Designing a minibinder against a bacterial DUF4279 domain-containing protein

The surface covered by the starting binder centres on the target's N-terminal strand, which offers exposed backbone for pairing and several hydrophobic side chains. Both structures and outcomes here are computed, with every effect inferred from a predicted interface rather than measured.

Target sequence: MVLTLFQGTQSEESRLVDGGAVSGEVAVDMAVRAWLVVTSRDLSAGAIAARLSLSPDNIDSAGEPIKPGGGSRIESVWKRELSPLDSRHFGTEGLSAAIEALGIELAGEFRSLRDSGATCLLDIVQEVVGEFDSASTGFRLDASAVRWLDAGGFSVSIDQYFYE

Starting binder, 74 residues: GWQQITLDLSPDRIVEVTGIDARGRETVVNIPLTAAEHRELRALMTATMRTGDARALRNSPLYKRFIRELDANQ

This is the structural model for those sequences.
Amino acid sequence: MVLTLFQGTQSEESRLVDGGAVSGEVAVDMAVRAWLVVTSRDLSAGAIAARLSLSPDNIDSAGEPIKPGGGSRIESVWKRELSPLDSRHFGTEGLSAAIEALGIELAGEFRSLRDSGATCLLDIVQEVVGEFDSASTGFRLDASAVRWLDAGGFSVSIDQYFYE
Amino acid sequence: GWQQITLDLSPDRIVEVTGIDARGRETVVNIPLTAAEHRELRALMTATMRTGDARALRNSPLYKRFIRELDANQ
């Protein structure tokens, strides 16, 4: 069982300068984005994608340059977003349902990749603007979603940003 | 302080705690747990994943011990 916690608050000025694109400037607003991520030092991104019945949004292969003059990628990445474009209620009302809808057969496909030495990750980014309480600052993984993640061999990463 | 903390809880009652500081420096400690500590930590981690609220975990004596161990090994 793997859990990652980030300790950091983004600058309020940086977030509020872009806050015109975020509704509810005077009210609590929350966005939760989530991705399935597979990484491997040994498999190409194409090989990862070929073993999954779910299509990726993004793939990158190990050994490819990150940018000119920089280092090369040490791991291949396969990535698929679970969150909708409008993610205001996704964390509390949609995330577990999106995971459950993937089905146990797909969890087995991820588990096979993990057993081949890949890392399987549920990557959660949560942004909260305004006053905090548990109802407005949380997300939810119900018992069946947790079971699906365990069956797939997933770890969970949570990155949280709080703005005024 | 630590910008990122990773808890990797094994079935063998060992937690691997990884801290990344503000300069990107990584520190790793492996902490053996009693059976009771293992059950408590698993419950706290599960609750954090279920609720999206890490406050119970962050305020726990176990988590505070892990931070002290990271600090001592930096």

The binder's first strand pairs with the target between Met1 and Gln7, while Met45 on its first helix lies over the target's Met1, Val2 and Leu3. Each trial changes binder residues in the parent sequence, the best design so far, which stays in place unless a variant improves on it.

What happens with Leu7→Ile + Met45→Lys? The pair is expected to reduce affinity. The variant cannot be placed reliably on the target. Leu7 pairs through its backbone with the target's Leu3, and Met45 covers hydrophobic side chains, where a charged lysine is plausibly a poor fit.

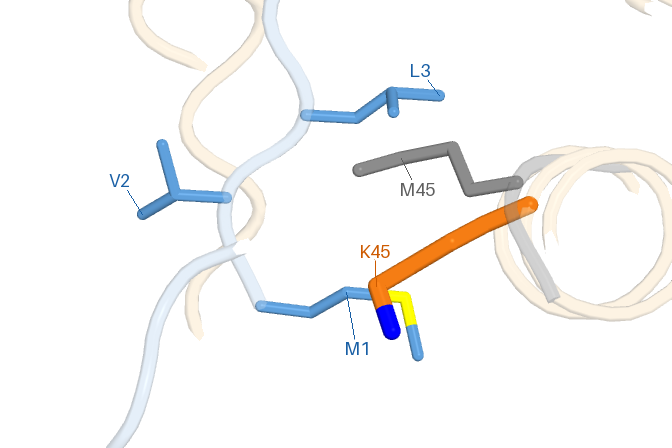
Met45→Lys, overlaid on the parent's pose by the target's Met1, Val2 and Leu3, with the old side chain gray, the new one orange and target residues blue. Each close-up shows one of several predicted models, with close polar atoms joined by dashes; the description keeps to bonds found in a majority of the models.

How does Gln3→Glu + His38→Phe + Arg58→Val fare? It is expected to hurt, and its position on the target is uncertain. Gln3 pairs with the target's Gln7, while His38 has no lasting contact. Arg58, on the second helix, rests on the target's Leu5 and hydrogen-bonds to the Phe6 backbone, which a valine side chain cannot do.

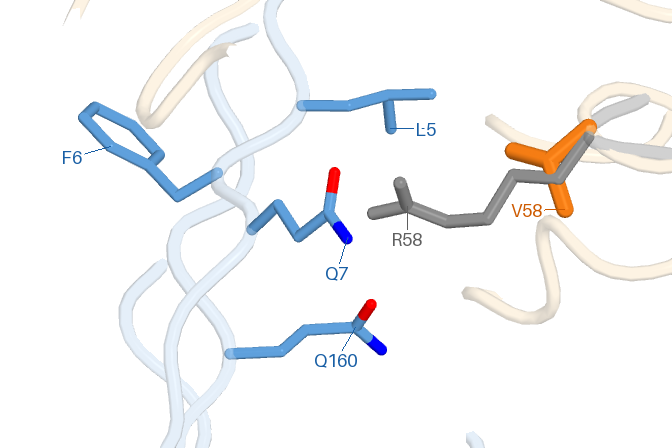
Arg58→Val, overlaid on the parent's pose near the target's Leu5, Phe6 and Gln7.

What about Thr6→Leu + Arg50→Met? Lower affinity is expected, with no dependable placement. Leucine lacks the hydroxyl with which Thr6 can hydrogen-bond to the target's Thr4. Arg50, on the first helix, binds the target's Leu141 through backbone atoms, so its part is less clear.

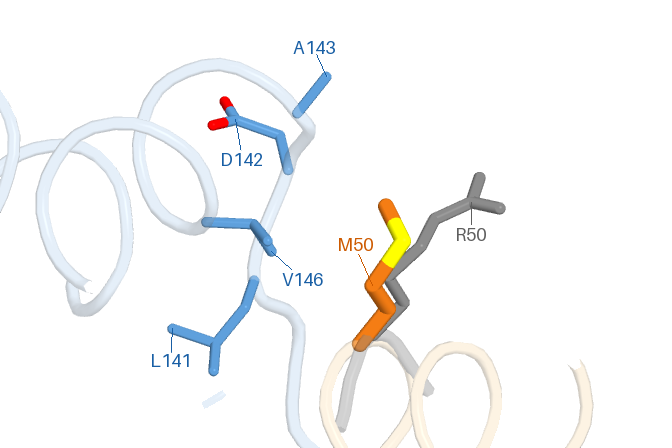
Arg50→Met, overlaid on the parent's pose near the target's Leu141, Asp142 and Ala143.

What comes of Arg55→Lys + Tyr63→Thr? These changes are expected to hurt, and the binding arrangement is unresolved. Arg55 only grazes the target's Ser134, and lysine keeps its charge. Replacing the third helix's Tyr63, which leans on the target's Leu5, with a small side chain may matter more.

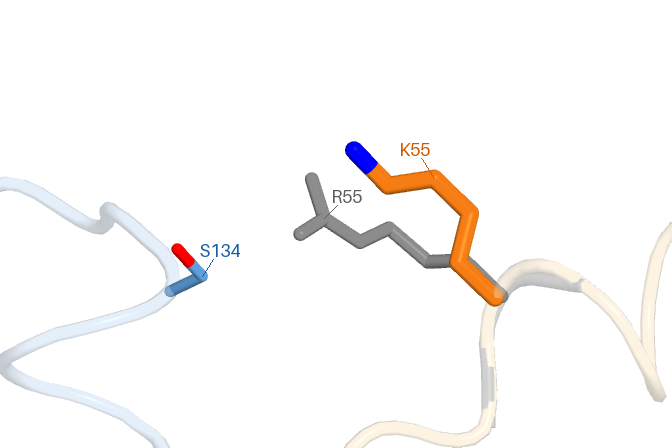
Arg55→Lys, overlaid on the parent's pose near the target's Ser134.

Where does Gln3→Glu + Arg13→His + Ala35→Phe lead? It is expected to enhance affinity, and becomes the parent sequence. Glu3 keeps the backbone pairing, while two formerly idle positions engage the target's sheet. His13, on the second strand, meets Val77. Phe35, on the first helix, lies across Val37, Thr39, Leu121 and Asp123, with a backbone hydrogen bond to Glu75.

The binder shifts, giving up the target's Phe139, Val156 and Gln160 and reaching its Ile66 and Arg73. A broad ring suits the partly hydrophobic sheet, though this trial cannot apportion credit.

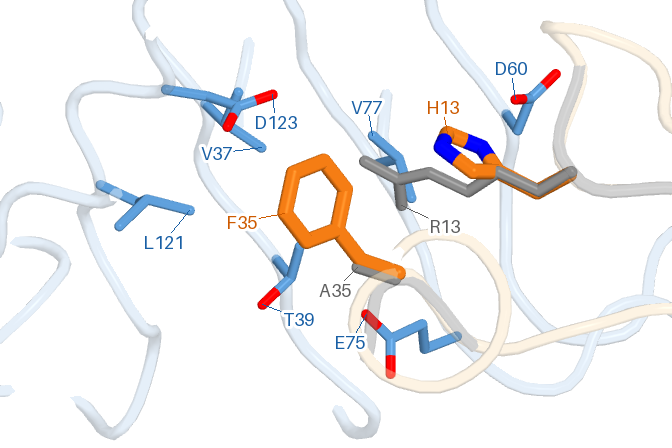
Ala35→Phe and Arg13→His near the target's Val37, Thr39, Val77 and Leu121, with the old binder overlaid on the new pose.

What does Leu7→Phe + Arg42→Val do? Affinity is expected to fall. Phe7 keeps its pairing and adds contact with the target's Leu5, but valine in the first helix loses Arg42's salt bridge to the target's Glu127. The binder moves, and His13 leaves the target's Val77. These losses may outweigh the new contacts.

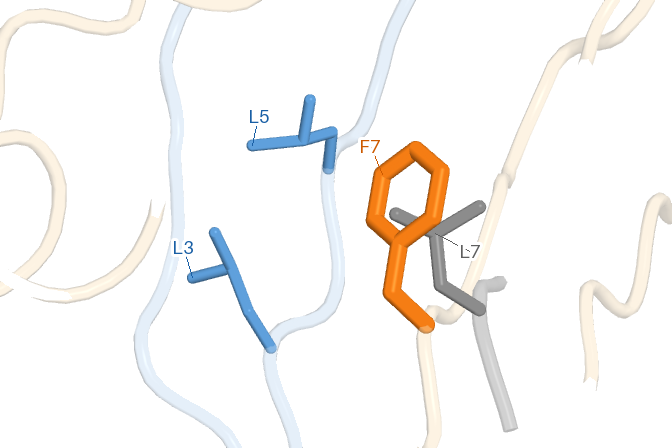
Leu7→Phe beside the target's Leu3 and Leu5.

How about Met45→Trp + Met49→Val + Ala54→Ser? This set is expected to hurt badly, leaving no trustworthy model of the complex. Tryptophan may be too bulky where Met45 fits against the target's first residues, and valine may fall short of Met49's partners, Leu16 and Asp18. Ala54, in a loop, has little contact to lose.

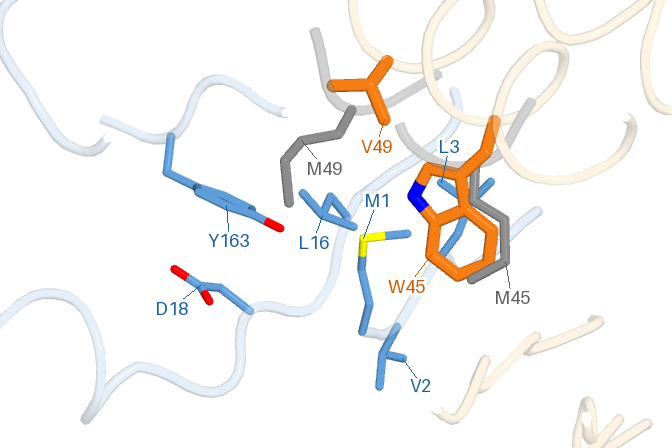
Met45→Trp and Met49→Val with the target's Met1, Val2, Leu3, Leu16 and Asp18.

What follows from His38→Phe + Asp53→Lys? A large gain in affinity is expected, and both changes enter the parent sequence. Neither the helix position 38 nor the loop position 53 holds a steady target contact, before or after. Elsewhere, the Pro11 backbone and His13 gain hydrogen bonds to the target's Lys79, and Pro32 meets its Arg73. The effect may be indirect, as the changed residues' own contacts do not explain it.

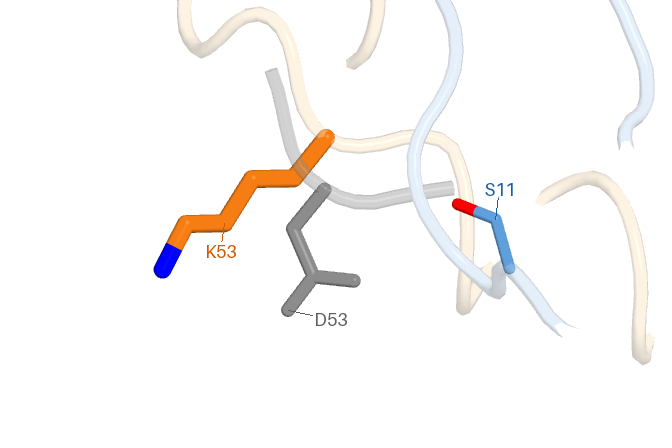
Asp53→Lys near the target's Ser11.

What is the effect of His13→Phe + Arg58→Leu? It is expected to reduce affinity sharply. Phe13 still touches the target's Val77 but cannot make histidine's hydrogen bonds to Asp60 and Lys79. Leu58 loses the bond to the target's Phe6 backbone and hardly reaches Leu5. Both changes remove hydrogen-bonding groups, a likely reason for the drop.

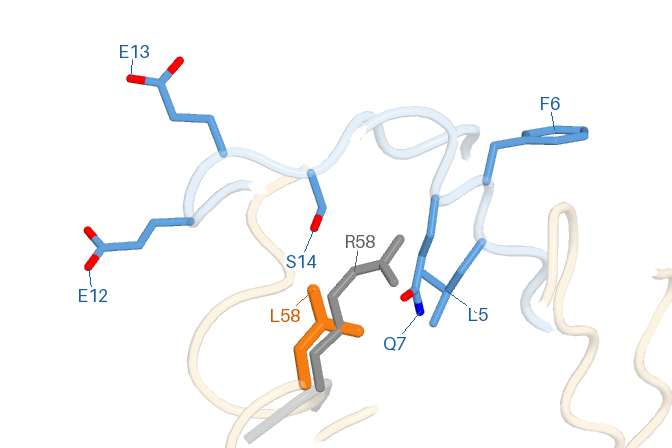
Arg58→Leu near the target's Leu5, Phe6 and Gln7.

How does the binder take His13→Lys + Phe35→Glu + Arg42→His? The trio is expected to hurt greatly, and no reliable placement emerges. Lysine brings positive charge near the target's Lys79, and glutamate puts negative charge beside its Asp123. Histidine is shorter and mostly neutral, a poor substitute in the salt bridges Arg42 now forms with the target's Asp123 and Asp159. Any of these could contribute.

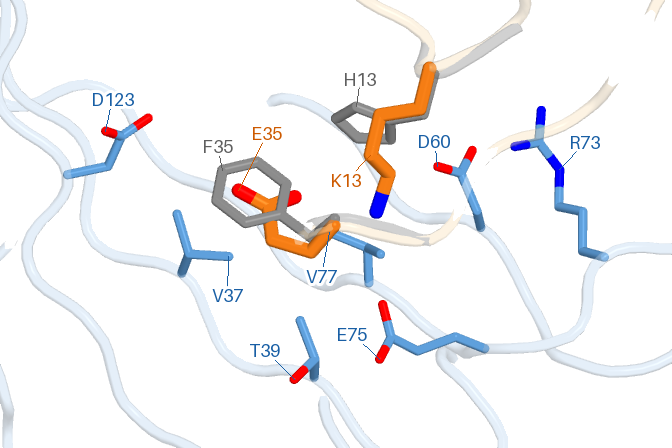
Phe35→Glu and His13→Lys, overlaid on the parent's pose near the target's Val37, Asp60, Val77 and Asp123.

And Asn30→Pro + Phe35→Thr + Met45→His? Much weaker binding is expected, with the binder's position in doubt. Proline could disturb the third strand, where Asn30 touches the target's Lys67. Threonine and histidine offer less hydrophobic surface to the patches that Phe35 and Met45 cover.

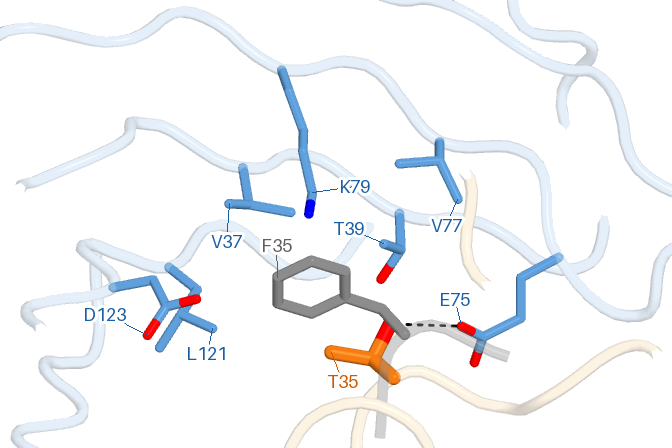
Phe35→Thr with the target's Val37, Thr39, Val77 and Leu121.

What results from Asp8→Leu + Phe35→Leu? The combination is expected to hurt. Leu35 keeps the target's Thr39, Leu121 and Glu75 but loses Val37, Val77 and Asp123, suggesting that hydrophobicity without the ring's breadth is not enough. The first strand also repositions: residue 8 trades the target's Val2 for Phe6, and Glu3 pairs with Val2 instead of Gln7.

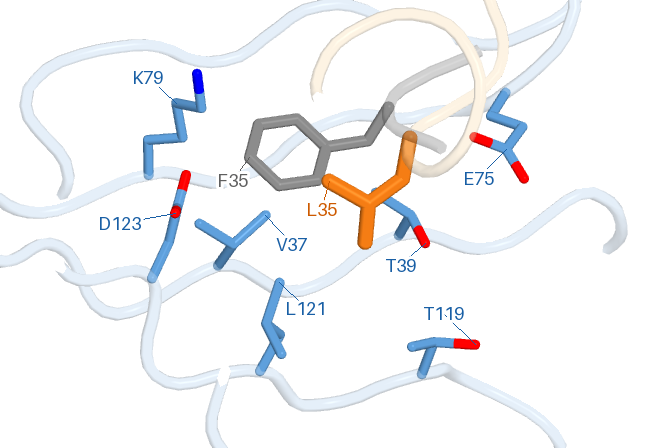
Phe35→Leu with the target's Val37, Thr39, Leu121 and Asp123.

What does Pro11→Ile + Arg50→Tyr bring? It is expected to reduce affinity. Ile11 keeps the loop's backbone bond to the target's Lys79, and Tyr50 settles against its Tyr163, where arginine merely brushed Phe162. Met49 loses the target's Asp18, but the contacts give no clear explanation.

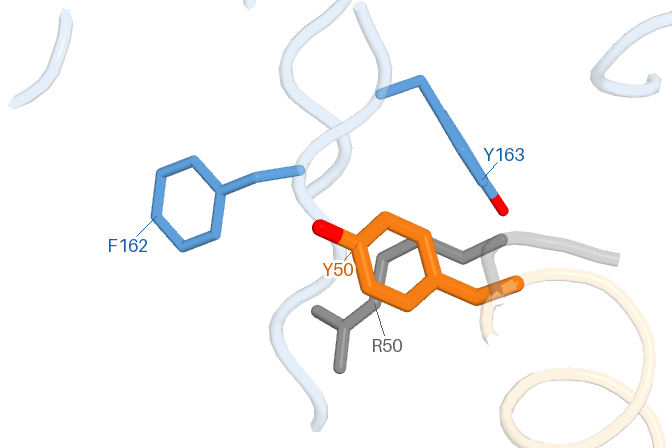
Arg50→Tyr beside the target's Phe162 and Tyr163.

How does Ile5→Asp + Phe35→Leu turn out? A steep loss of affinity is expected, and the complex cannot be modelled with confidence. Ile5 pairs with the target's Leu5, and aspartate favors strands much less. Since Leu35 still allowed a placement alongside Leu8, weakened pairing may add to the cost of losing the ring.

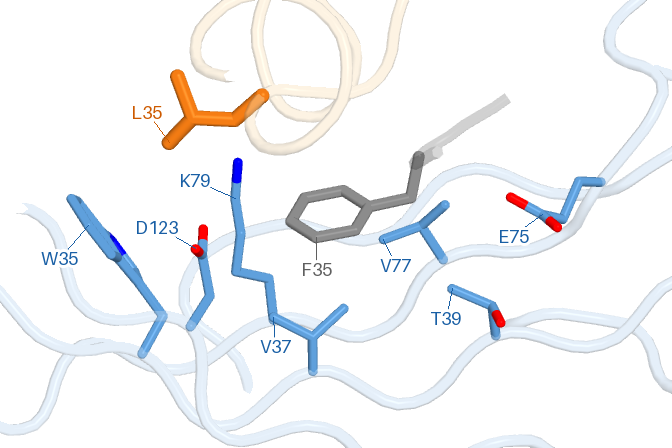
Phe35→Leu, overlaid on the parent's pose near the target's Trp35, Val37, Thr39 and Val77.

What of Thr34→Gly + Phe35→Gln + Ala43→Val? These are expected to hurt substantially. Glycine gives up most of Thr34's loop contact with the target's Ile74 and Glu75. Gln35 retains only Leu121 and the backbone bond to Glu75, and His13 loses its bond to Asp60. Val43, like alanine, just skims the target, so reduced coverage at 34 and 35 is the likelier cause.

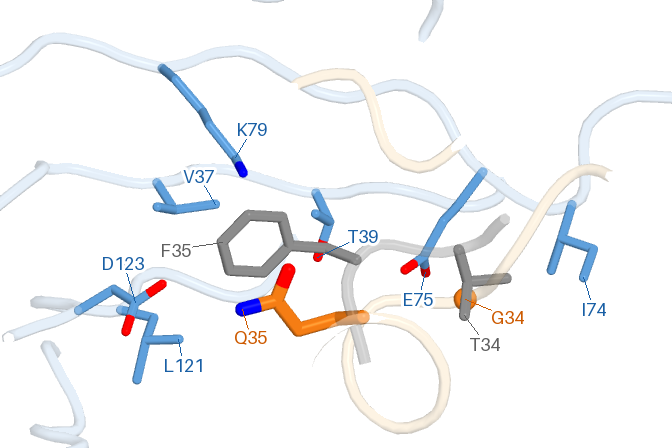
Phe35→Gln and Thr34→Gly with the target's Val37, Ile74, Glu75 and Leu121.

What happens on making Gln4→Phe + Arg42→Gln + Arg58→Leu? Affinity is expected to drop considerably, with no credible placement. Gln4 normally rests on the target's Thr4 and Phe6. Neutral Gln42 cannot form salt bridges with the target's aspartates, and Leu58 again removes the group that binds the Phe6 backbone.

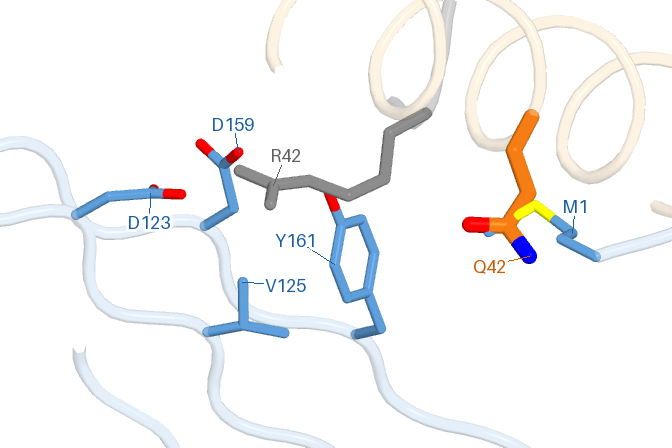
Arg42→Gln, overlaid on the parent's pose near the target's Asp123, Val125 and Asp159.

How does Asn30→Phe + Ala43→Arg compare? It is expected to help, and both changes are kept. Phe30 touches the target's Lys67 as asparagine did, perhaps covering its aliphatic stem better. Arg43 lies only loosely by the target's Asp159 and Tyr161, while nearby Arg39 gains contact with Leu121 and Asp123. Neither change is isolated as the cause.

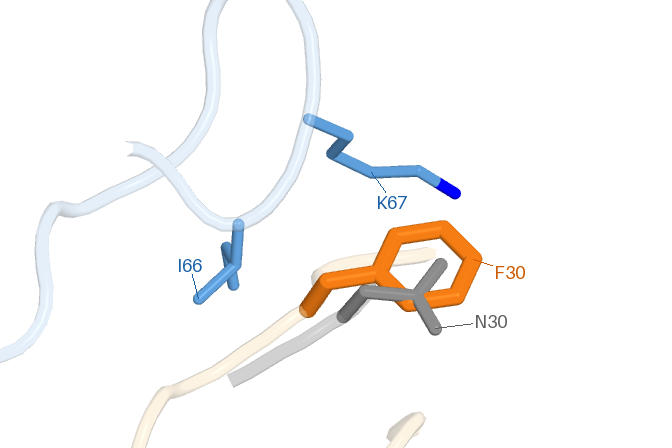
Asn30→Phe beside the target's Ile66 and Lys67.

This last variant is the best overall, with a confidently modelled interface and an expected affinity far above the start. It carries Gln3→Glu + Arg13→His + Asn30→Phe + Ala35→Phe + His38→Phe + Ala43→Arg + Asp53→Lys.

Final binder: GWEQITLDLSPDHIVEVTGIDARGRETVVFIPLTFAEFRELRRLMTATMRTGKARALRNSPLYKRFIRELDANQ

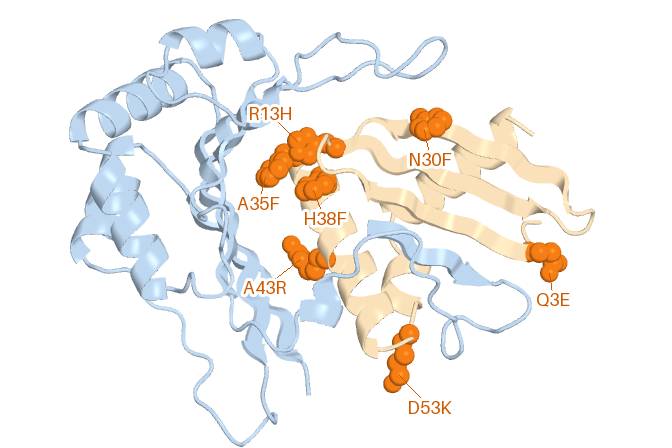
The whole final complex, with the target pale blue, the binder pale orange and side chains that differ from the start as orange spheres.

The predictions favor a binder that pairs with the target's N-terminal strand and also covers its sheet. For the first, they favor an intact strand at binder residues 3 to 9, flexible hydrophobic Met45 over the target's Met1 to Leu3, and Arg58 and Tyr63 against its Leu5. For the second, they favor aromatic Phe35 over the target's Val37, Thr39, Val77 and Leu121, hydrogen-bonding His13 by its Asp60 and Lys79, and positively charged Arg42 by its Asp123 and Asp159. Phe38 and Lys53 are worth retaining despite their lack of steady contact.

The predictions disfavor smaller or polar residues at 35, charge or rings at 45, aspartate at 5, and replacing His13, Arg42 or Arg58. Because every trial combines changes, these preferences remain inferences, best supported at position 35, where every replacement of phenylalanine accompanies weaker predicted binding.